# A nanobody against a helical face of Mini-ribonuclease 3

The surface of Bacillus cereus Mini-ribonuclease 3 covered in this design was mostly helical, with leucine, tyrosine and histidine side chains set among glutamates and arginines.

Target sequence: MIDAKQLNSLALAYMGDAVYEQYIRYHLLQKGKVRPNQLHRLGTSFVSAKAQAKVVYHLLETAFLTEEEEAVLRRGRNANSGTVPKNTDVQTYRHSTAFEALIGYHHLLNNRERLDEIVYKAIAVLEEQEGGTSS

Starting nanobody: EVQLVESGGGLVQPGGSLRLSCAASGFDFSEYALHWVRQAPGKGLEWIGRINGDGTTNYAPSLKSLVTISRDNSKNTLYLQMNSLRAEDTATYYCVRGVVIFDYFAYSHWGQGTTVTVSS

This is the structural model for those sequences.
Amino acid sequence: MIDAKQLNSLALAYMGDAVYEQYIRYHLLQKGKVRPNQLHRLGTSFVSAKAQAKVVYHLLETAFLTEEEEAVLRRGRNANSGTVPKNTDVQTYRHSTAFEALIGYHHLLNNRERLDEIVYKAIAVLEEQEGGTSS
Amino acid sequence: EVQLVESGGGLVQPGGSLRLSCAASGFDFSEYALHWVRQAPGKGLEWIGRINGDGTTNYAPSLKSLVTISRDNSKNTLYLQMNSLRAEDTATYYCVRGVVIFDYFAYSHWGQGTTVTVSS
Repeated sequence: MIDAKQLNSLALAYMGDAVYEQYIRYHLLQKGKVRPNQLHRLGTSFVSAKAQAKVVYHLLETAFLTEEEEAVLRRGRNANSGTVPKNTDVQTYRHSTAFEALIGYHHLLNNRERLDEIVYKAIAVLEEQEGGTSS
Repeated sequence: EVQLVESGGGLVQPGGSLRLSCAASGFDFSEYALHWVRQAPGKGLEWIGRINGDGTTNYAPSLKSLVTISRDNSKNTLYLQMNSLRAEDTATYYCVRGVVIFDYFAYSHWGQGTTVTVSS
């Protein structure tokens, strides 16, 4: 049994990365995106560090998160002193790690409804900002 | 475009009170949390507090008893009430839409600021 409240933020982000990827892949398949090149390109627009940082900024700007959730984000943002991916500034990378830690936190606590709520909000934010009209 | 315009600053005597206003436009005001931040001359930025779209507030602990943040969503206006003003409250006061936690300032929308001087 894993105690999510005792895990460090990088371990939470490790799990959250996989969980969020699963949500995004399912979302794209639901929209009828089945070509491999299309799935890869569109998936990257959701899971990239820049996309995840944009989501974090929106969730904080709209006060979507509880104080507990903001504390998880803050710890995740402050936890990483490791290697930053090439072509990603430090602040973007730290915010993406924070987002993944939040996802991992709720997943490992089995907070399914809140996890869905956060992820679907993230998807909505990113689809709206993509210049989001299909017409 | 997002615009935030502060007003209400000026000279006030120690122990006095002042209410600052911030007029907002270019976004759905009621959806966003707004912050007050100040910068004293020669000092760094100091977060004062936040008010959410629903009116829930959160304040810096050192200022909690001295300030009140409110909003009027029908007028797209944010307010900061300051009481028992002291010389150390002399600063430029900014309203901010965005994230104002540690390193987030660079991604926020800022007003131009309004200057408050507390002096005898």

All structures and binding effects were model predictions, and experiments might show something different. Residues are numbered sequentially along each chain, without an antibody numbering scheme. Every replacement was in the binder, and each candidate was built on the running best and compared with it.

## CDR3 and CDR1 along the helices

The first candidate made the CDR3 replacements V99A/F102G/Y104E/Y107E. The old residues had no assignable contacts, because the starting nanobody could not be placed reliably. The candidate scored far above the start and became the running best. A99 lay against the target's Y57 and L60, E107 also met Y57, and G102 grazed R74 and R77. E104 formed a salt bridge with target R77 and a hydrogen bond to Q91. Smaller side chains and a complementary charge may have let the loop settle, though no single replacement could be credited.

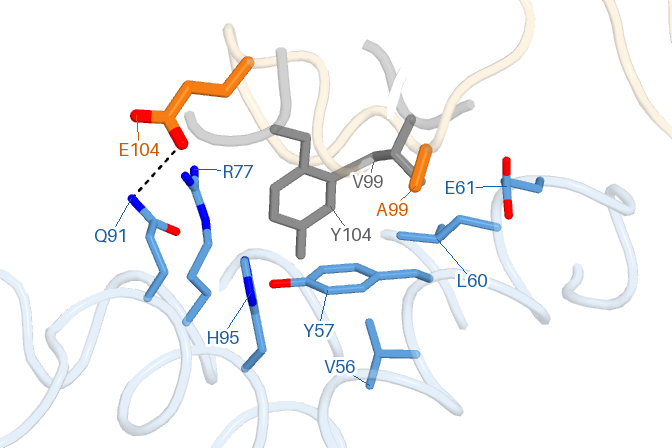
Y104E and V99A near target Y57, L60, R77 and Q91, with old side chains gray, new ones orange and target residues blue. In every panel, a dashed line is a polar contact in that particular model; the text goes by what most predictions agree on, which may be fewer bonds.

Next came E31K/A33T/G102E/E107L. E31 had rested on target T62 and paired with K121, A33 had shared a backbone hydrogen bond with E61, G102 had grazed the two arginines, and E107 had met Y57. The calculation strongly disfavored the set, and no reliable pose remained. Reversing the charge beside target K121 was one plausible cause.

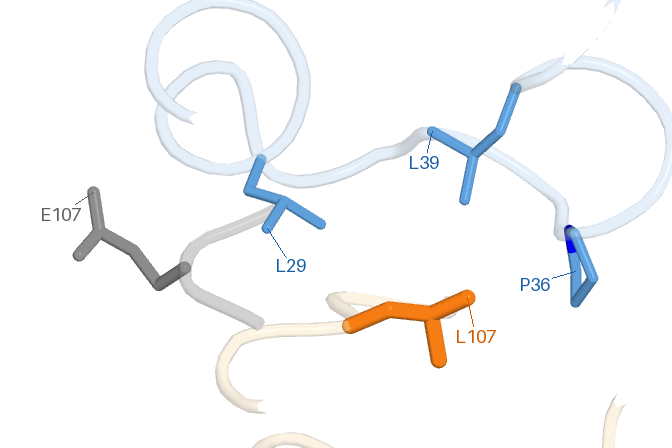
E107L with target L29, P36 and L39, the old binder superimposed on the new pose.

E31H/I101Y/H109R changed the partner of target K121 again, along with I101, which lay among target L60, R74, R77 and H95, and H109, which had no lasting contact. It scored below the running best. Y101 added target L73 and a hydrogen bond to H95, and binder N58 gained a hydrogen bond to E67, but H31 only brushed T62 and R109 stayed unengaged. Losing the acid at 31, or crowding at 101, may have outweighed the added bonds.

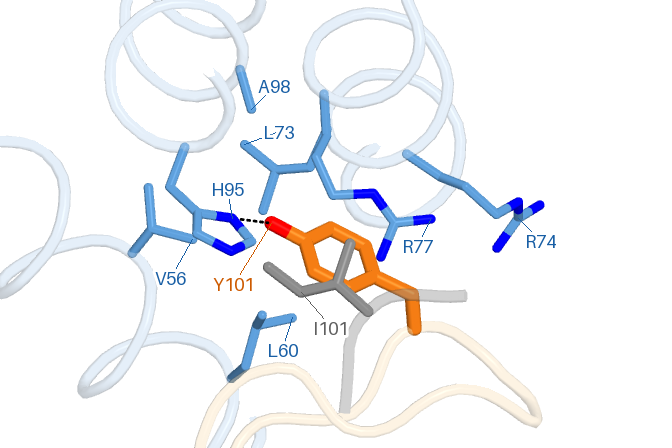
I101Y among target L60, L73, R74, R77 and H95.

## CDR2 and the patch around target L60

In N58K/I101L/A106L, the old N58 had no stable partner, I101 sat between target L60 and the arginines, and A106 touched Y57. The set was predicted to stabilize the complex and was carried forward. K58 formed a salt bridge with target E67, L101 fitted against L60, E70, L73 and R74, and L106 reached H95. The new charge pair and a better nonpolar fit could each have contributed.

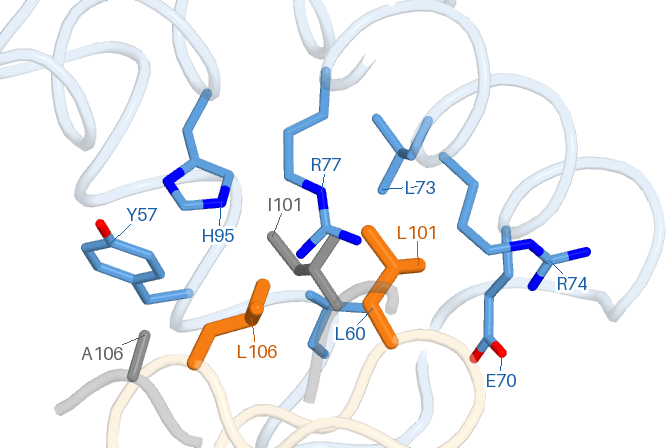
I101L and A106L beside target Y57, L60, E70, L73, R74 and H95.

A33H/A99R/V100W/E107Y altered A33, bonded to the backbone of target E61, and three residues over Y57 and L60: A99 touched both, V100 skimmed L60, and E107 met Y57. It was predicted to be very harmful, and the binder could no longer be placed with confidence. All four side chains grew, so crowding seemed likely, perhaps where arginine faced the nonpolar patch.

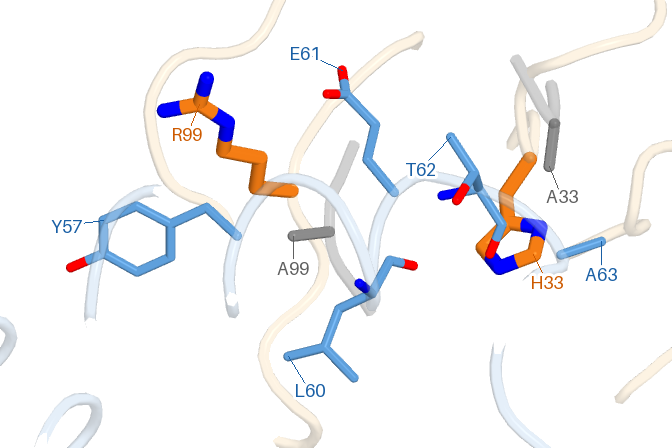
A33H and A99R near target Y57, L60, E61, T62 and A63.

D54S/K58N/V100L/G102F replaced the unengaged D54, the lysine paired with target E67, and two residues in light contact with L60 and R74. It scored about level with the running best and was not kept. F102 spread over target E70, A71 and R74, L100 grazed L60 and E70, and CDR1 added contacts with H58 and T62. However, S54 and N58 had no steady partners, L101 left target L73, and L106 left H95. Gains and losses may have cancelled.

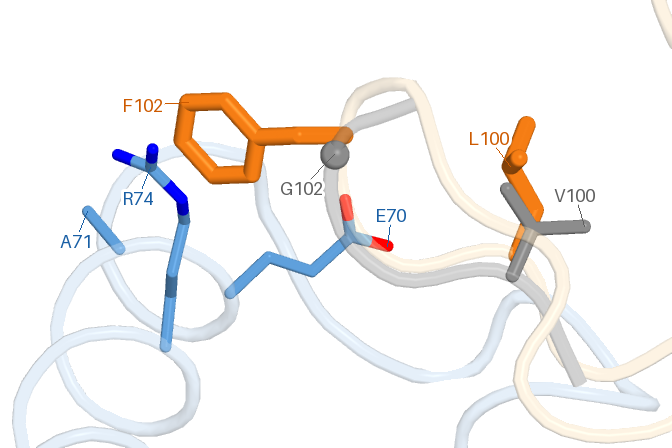
G102F and V100L with target E70, A71 and R74.

## The surface from target Y57 to T62 and its margins

Before Y32D/G98I/L106S, Y32 lay against target E61 and T62, G98 just reached L60 and E61, and L106 rested on H95. The candidate was predicted to destabilize the complex greatly and gave no trustworthy pose. Possible causes included an acid next to target E61, added bulk at a glycine, and lost nonpolar contact.

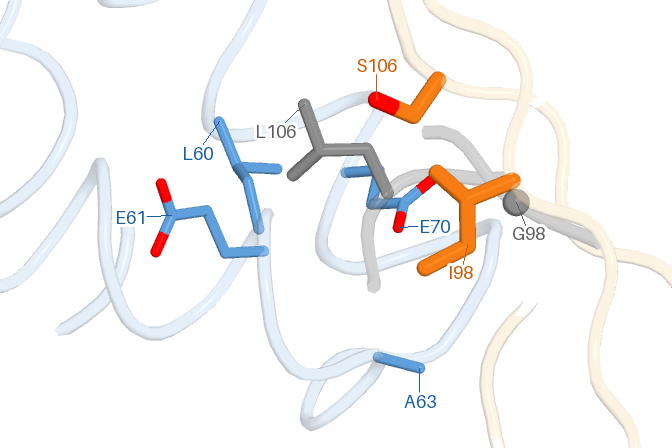
L106S and G98I with target L60, E61, A63 and E70, the old binder overlaid on the new pose.

E31L/Y32H/E107K replaced residues touching target H58, T62 and K121 (E31), E61 and T62 (Y32), and Y57 (E107). The calculation disfavored it. L31 lost the hydrogen bond to H58 and the salt bridge to K121, merely brushing E61 and T62, while H32 kept only E61. Since K107 still lay on Y57, the CDR1 losses were the likelier explanation.

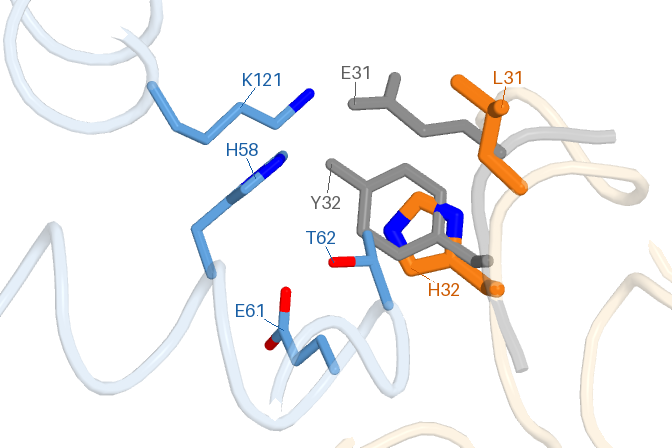
Y32H and E31L near target H58, E61, T62 and K121.

D54S/V100L/G102F/S108A changed two residues without lasting contacts, D54 and S108, and the two that skimmed target L60 and R74. It was predicted to be harmless but no improvement, so the running best stood. F102 again covered target E70, A71 and R74, binder R50 met A63, and binder L106 met L60. L100 made only light contact, and S54 and A108 made none that lasted. Even with K58 retained, the extra packing apparently added little.

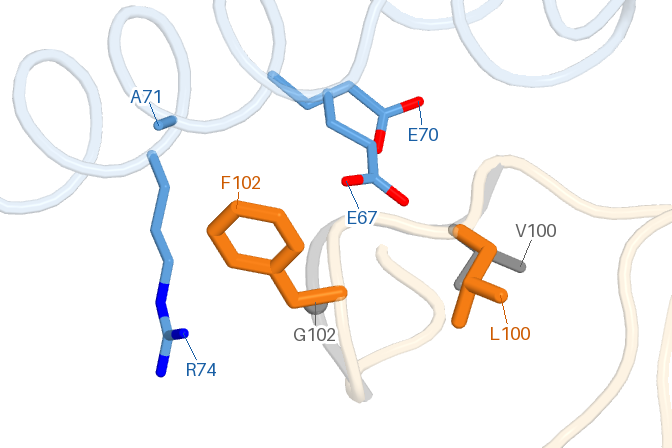
G102F and V100L beside target E67, E70, A71 and R74.

R97Y/A99I/E107F replaced the arginine paired with target E61, the alanine on Y57 and L60, and the glutamate on Y57. It scored far below the running best, with no dependable placement. The lost salt bridge may have mattered, as may size at 99: valine, arginine and isoleucine there all appeared in poorly placed designs, though always alongside other differences.

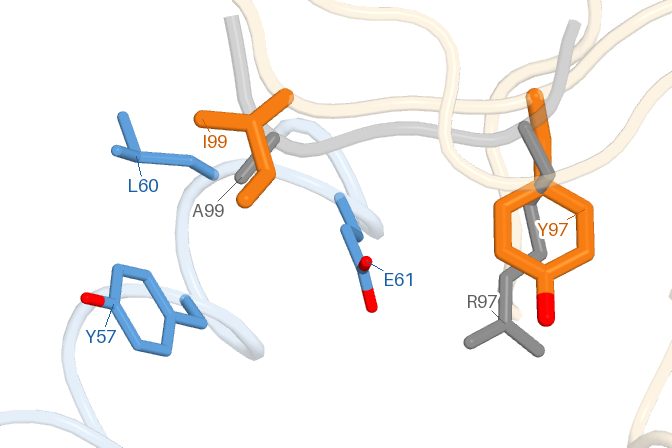
A99I and R97Y near target Y57, L60 and E61.

E31L/K58S/L106Q/E107M changed the salt-bridge partners of target K121 and E67 and the residues resting on H95 and Y57. It was predicted to be harmful. Q106 touched target Y57, Q91 and H95, M107 kept Y57, binder L101 gained a backbone hydrogen bond to R77, and binder E104 paired with R94. Yet L31 made only glancing contacts and S58 had no steady partner, suggesting that the two lost charges outweighed those additions.

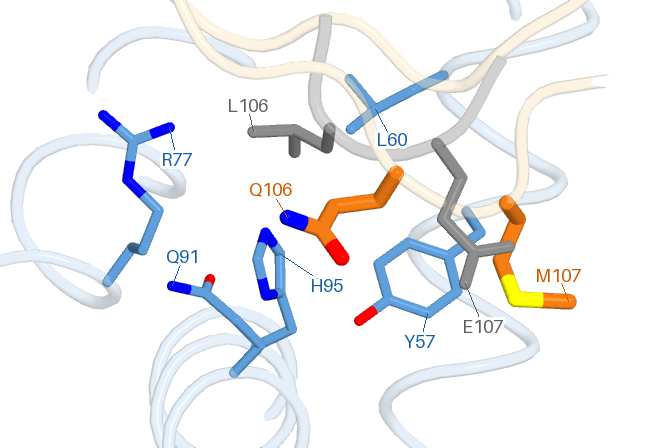
L106Q and E107M among target Y57, L60, R77, Q91 and H95.

## CDR3 and the neighboring loops

F105L changed a single residue that had no persistent target contact. The calculation was indifferent, and the replacement was not kept. L105 found no partner either, consistent with a position outside the interface.

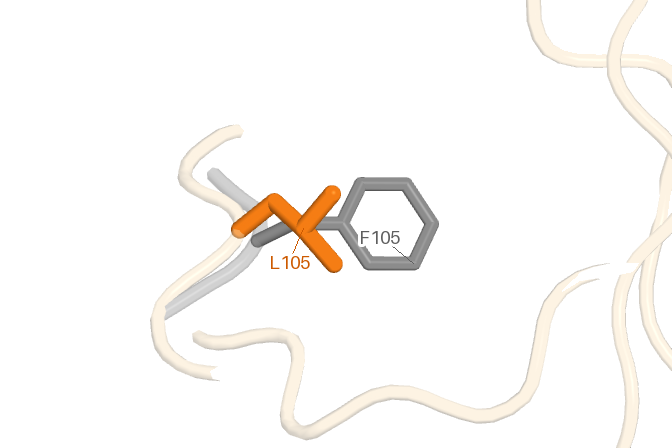
F105L, with no target residue near enough to draw.

In E31D/V100L/E107G, the old E31 engaged target H58, T62 and K121, V100 skimmed L60, and E107 lay on Y57. The candidate scored about the same as the running best, which stayed. D31 only brushed target E61 and T62, L100 grazed L60 and E70, G107 and A99 lost Y57, and L106 lost H95. In possible compensation, binder L101 and E104 made new contacts with R77, and S108 hydrogen-bonded to E61. Negative charge at 31 may therefore have mattered more than the particular salt bridge.

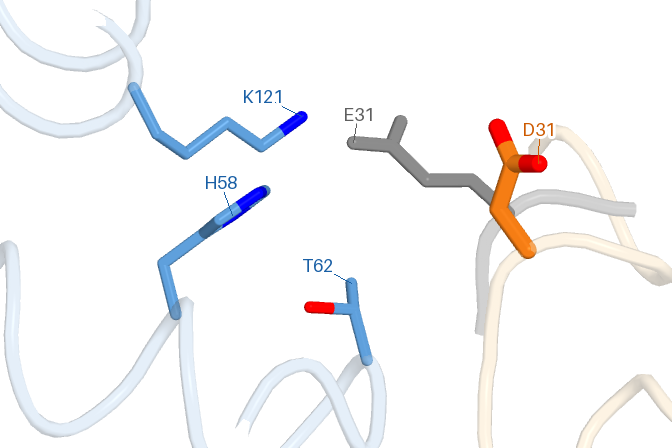
E31D near target H58, T62 and K121.

K58N/V100L/G102F/F105L replaced the partner of target E67, the light contacts with L60 and R74, and the unengaged F105. It was predicted to destabilize the complex. F102 covered target E70, A71 and R74, binder D103 paired with R74, and L100 grazed L60, while N58 and L105 had no stable partners. Losing the E67 bridge may have contributed, but an earlier candidate had tolerated that loss, so the contacts did not fully explain the result.

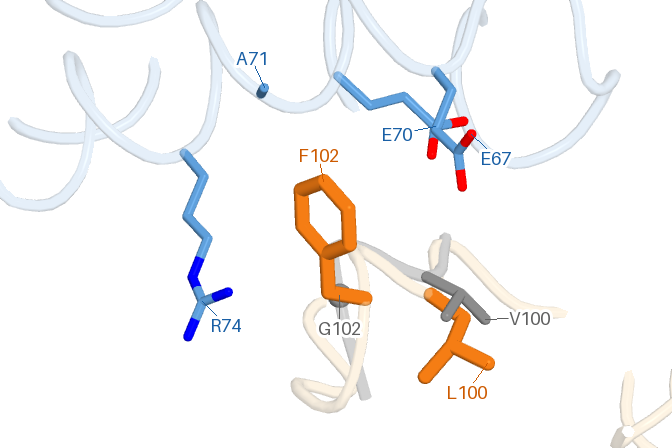
G102F and V100L near target E67, E70, A71 and R74.

V100Y altered only the valine that skimmed target L60. It was predicted to be helpful and became the running best. Y100 also touched L60 only lightly, so although the gain belonged to this replacement, the contacts did not explain it.

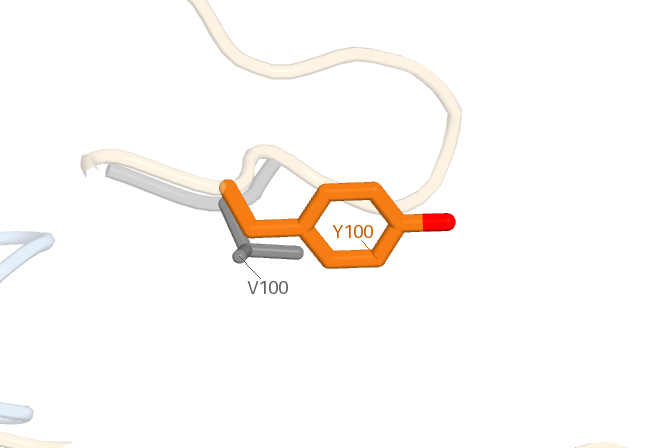
V100Y, with no target residue within drawing distance.

A33I/N52Y/Y100L changed the alanine bonded to the backbone of target E61, the asparagine on A63, and the tyrosine grazing L60. It scored level with the running best and was not adopted. I33 kept the backbone bond and leaned on target E61 and A63, Y52 stayed on A63, L100 grazed L60, and binder E31 regained its bridge to K121. These additions may have offset the loss of Y100.

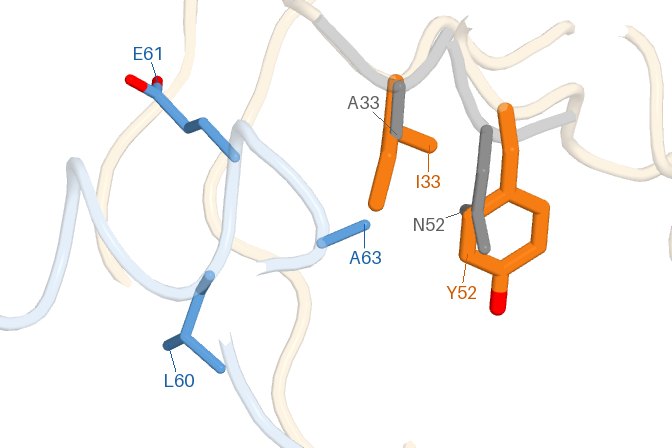
A33I and N52Y beside target L60, E61 and A63.

## The whole interface

The overall best was the V100Y candidate, which carried N58K/V99A/V100Y/I101L/F102G/Y104E/A106L/Y107E. It scored far above the start and had a confidently predicted interface.

Final nanobody: EVQLVESGGGLVQPGGSLRLSCAASGFDFSEYALHWVRQAPGKGLEWIGRINGDGTTKYAPSLKSLVTISRDNSKNTLYLQMNSLRAEDTATYYCVRGAYLGDEFLESHWGQGTTVTVSS

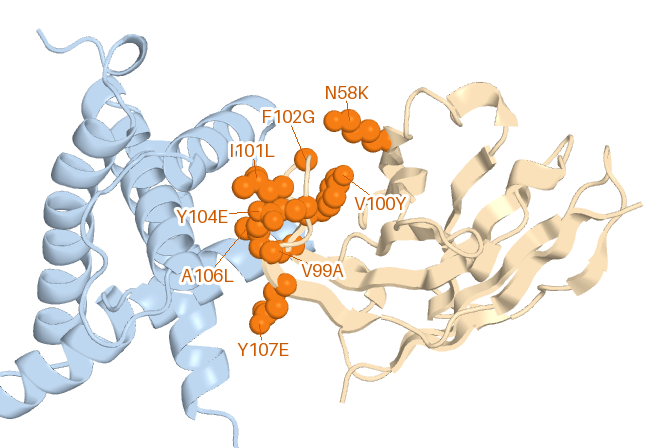
The final complex, with the target pale blue, the binder pale orange and side chains that differ from the start as orange spheres.

The predictions favored a nonpolar CDR3 center: a small A99 on target Y57 and L60, L101 between L60 and the helix bearing L73 and R74, and L106 against Y57, L60 and H95. Around it they favored complementary charges, with binder D103 and E104 at target R77, R97 at E61, K58 at E67, and probably an acid at 31. Binder Y32, the A33 backbone and N52 held the target's E61 to A63 stretch. Of the retained replacements, only tyrosine at 100 was shown to be favored on its own.

Position 105 accepted leucine, 107 accepted glycine in one combination, and extra packing at 102 brought no evident predicted gain. The combinations to avoid, according to the calculation, were those that enlarged 98 or 99, replaced Y32 or R97, or removed the negative charge at 31.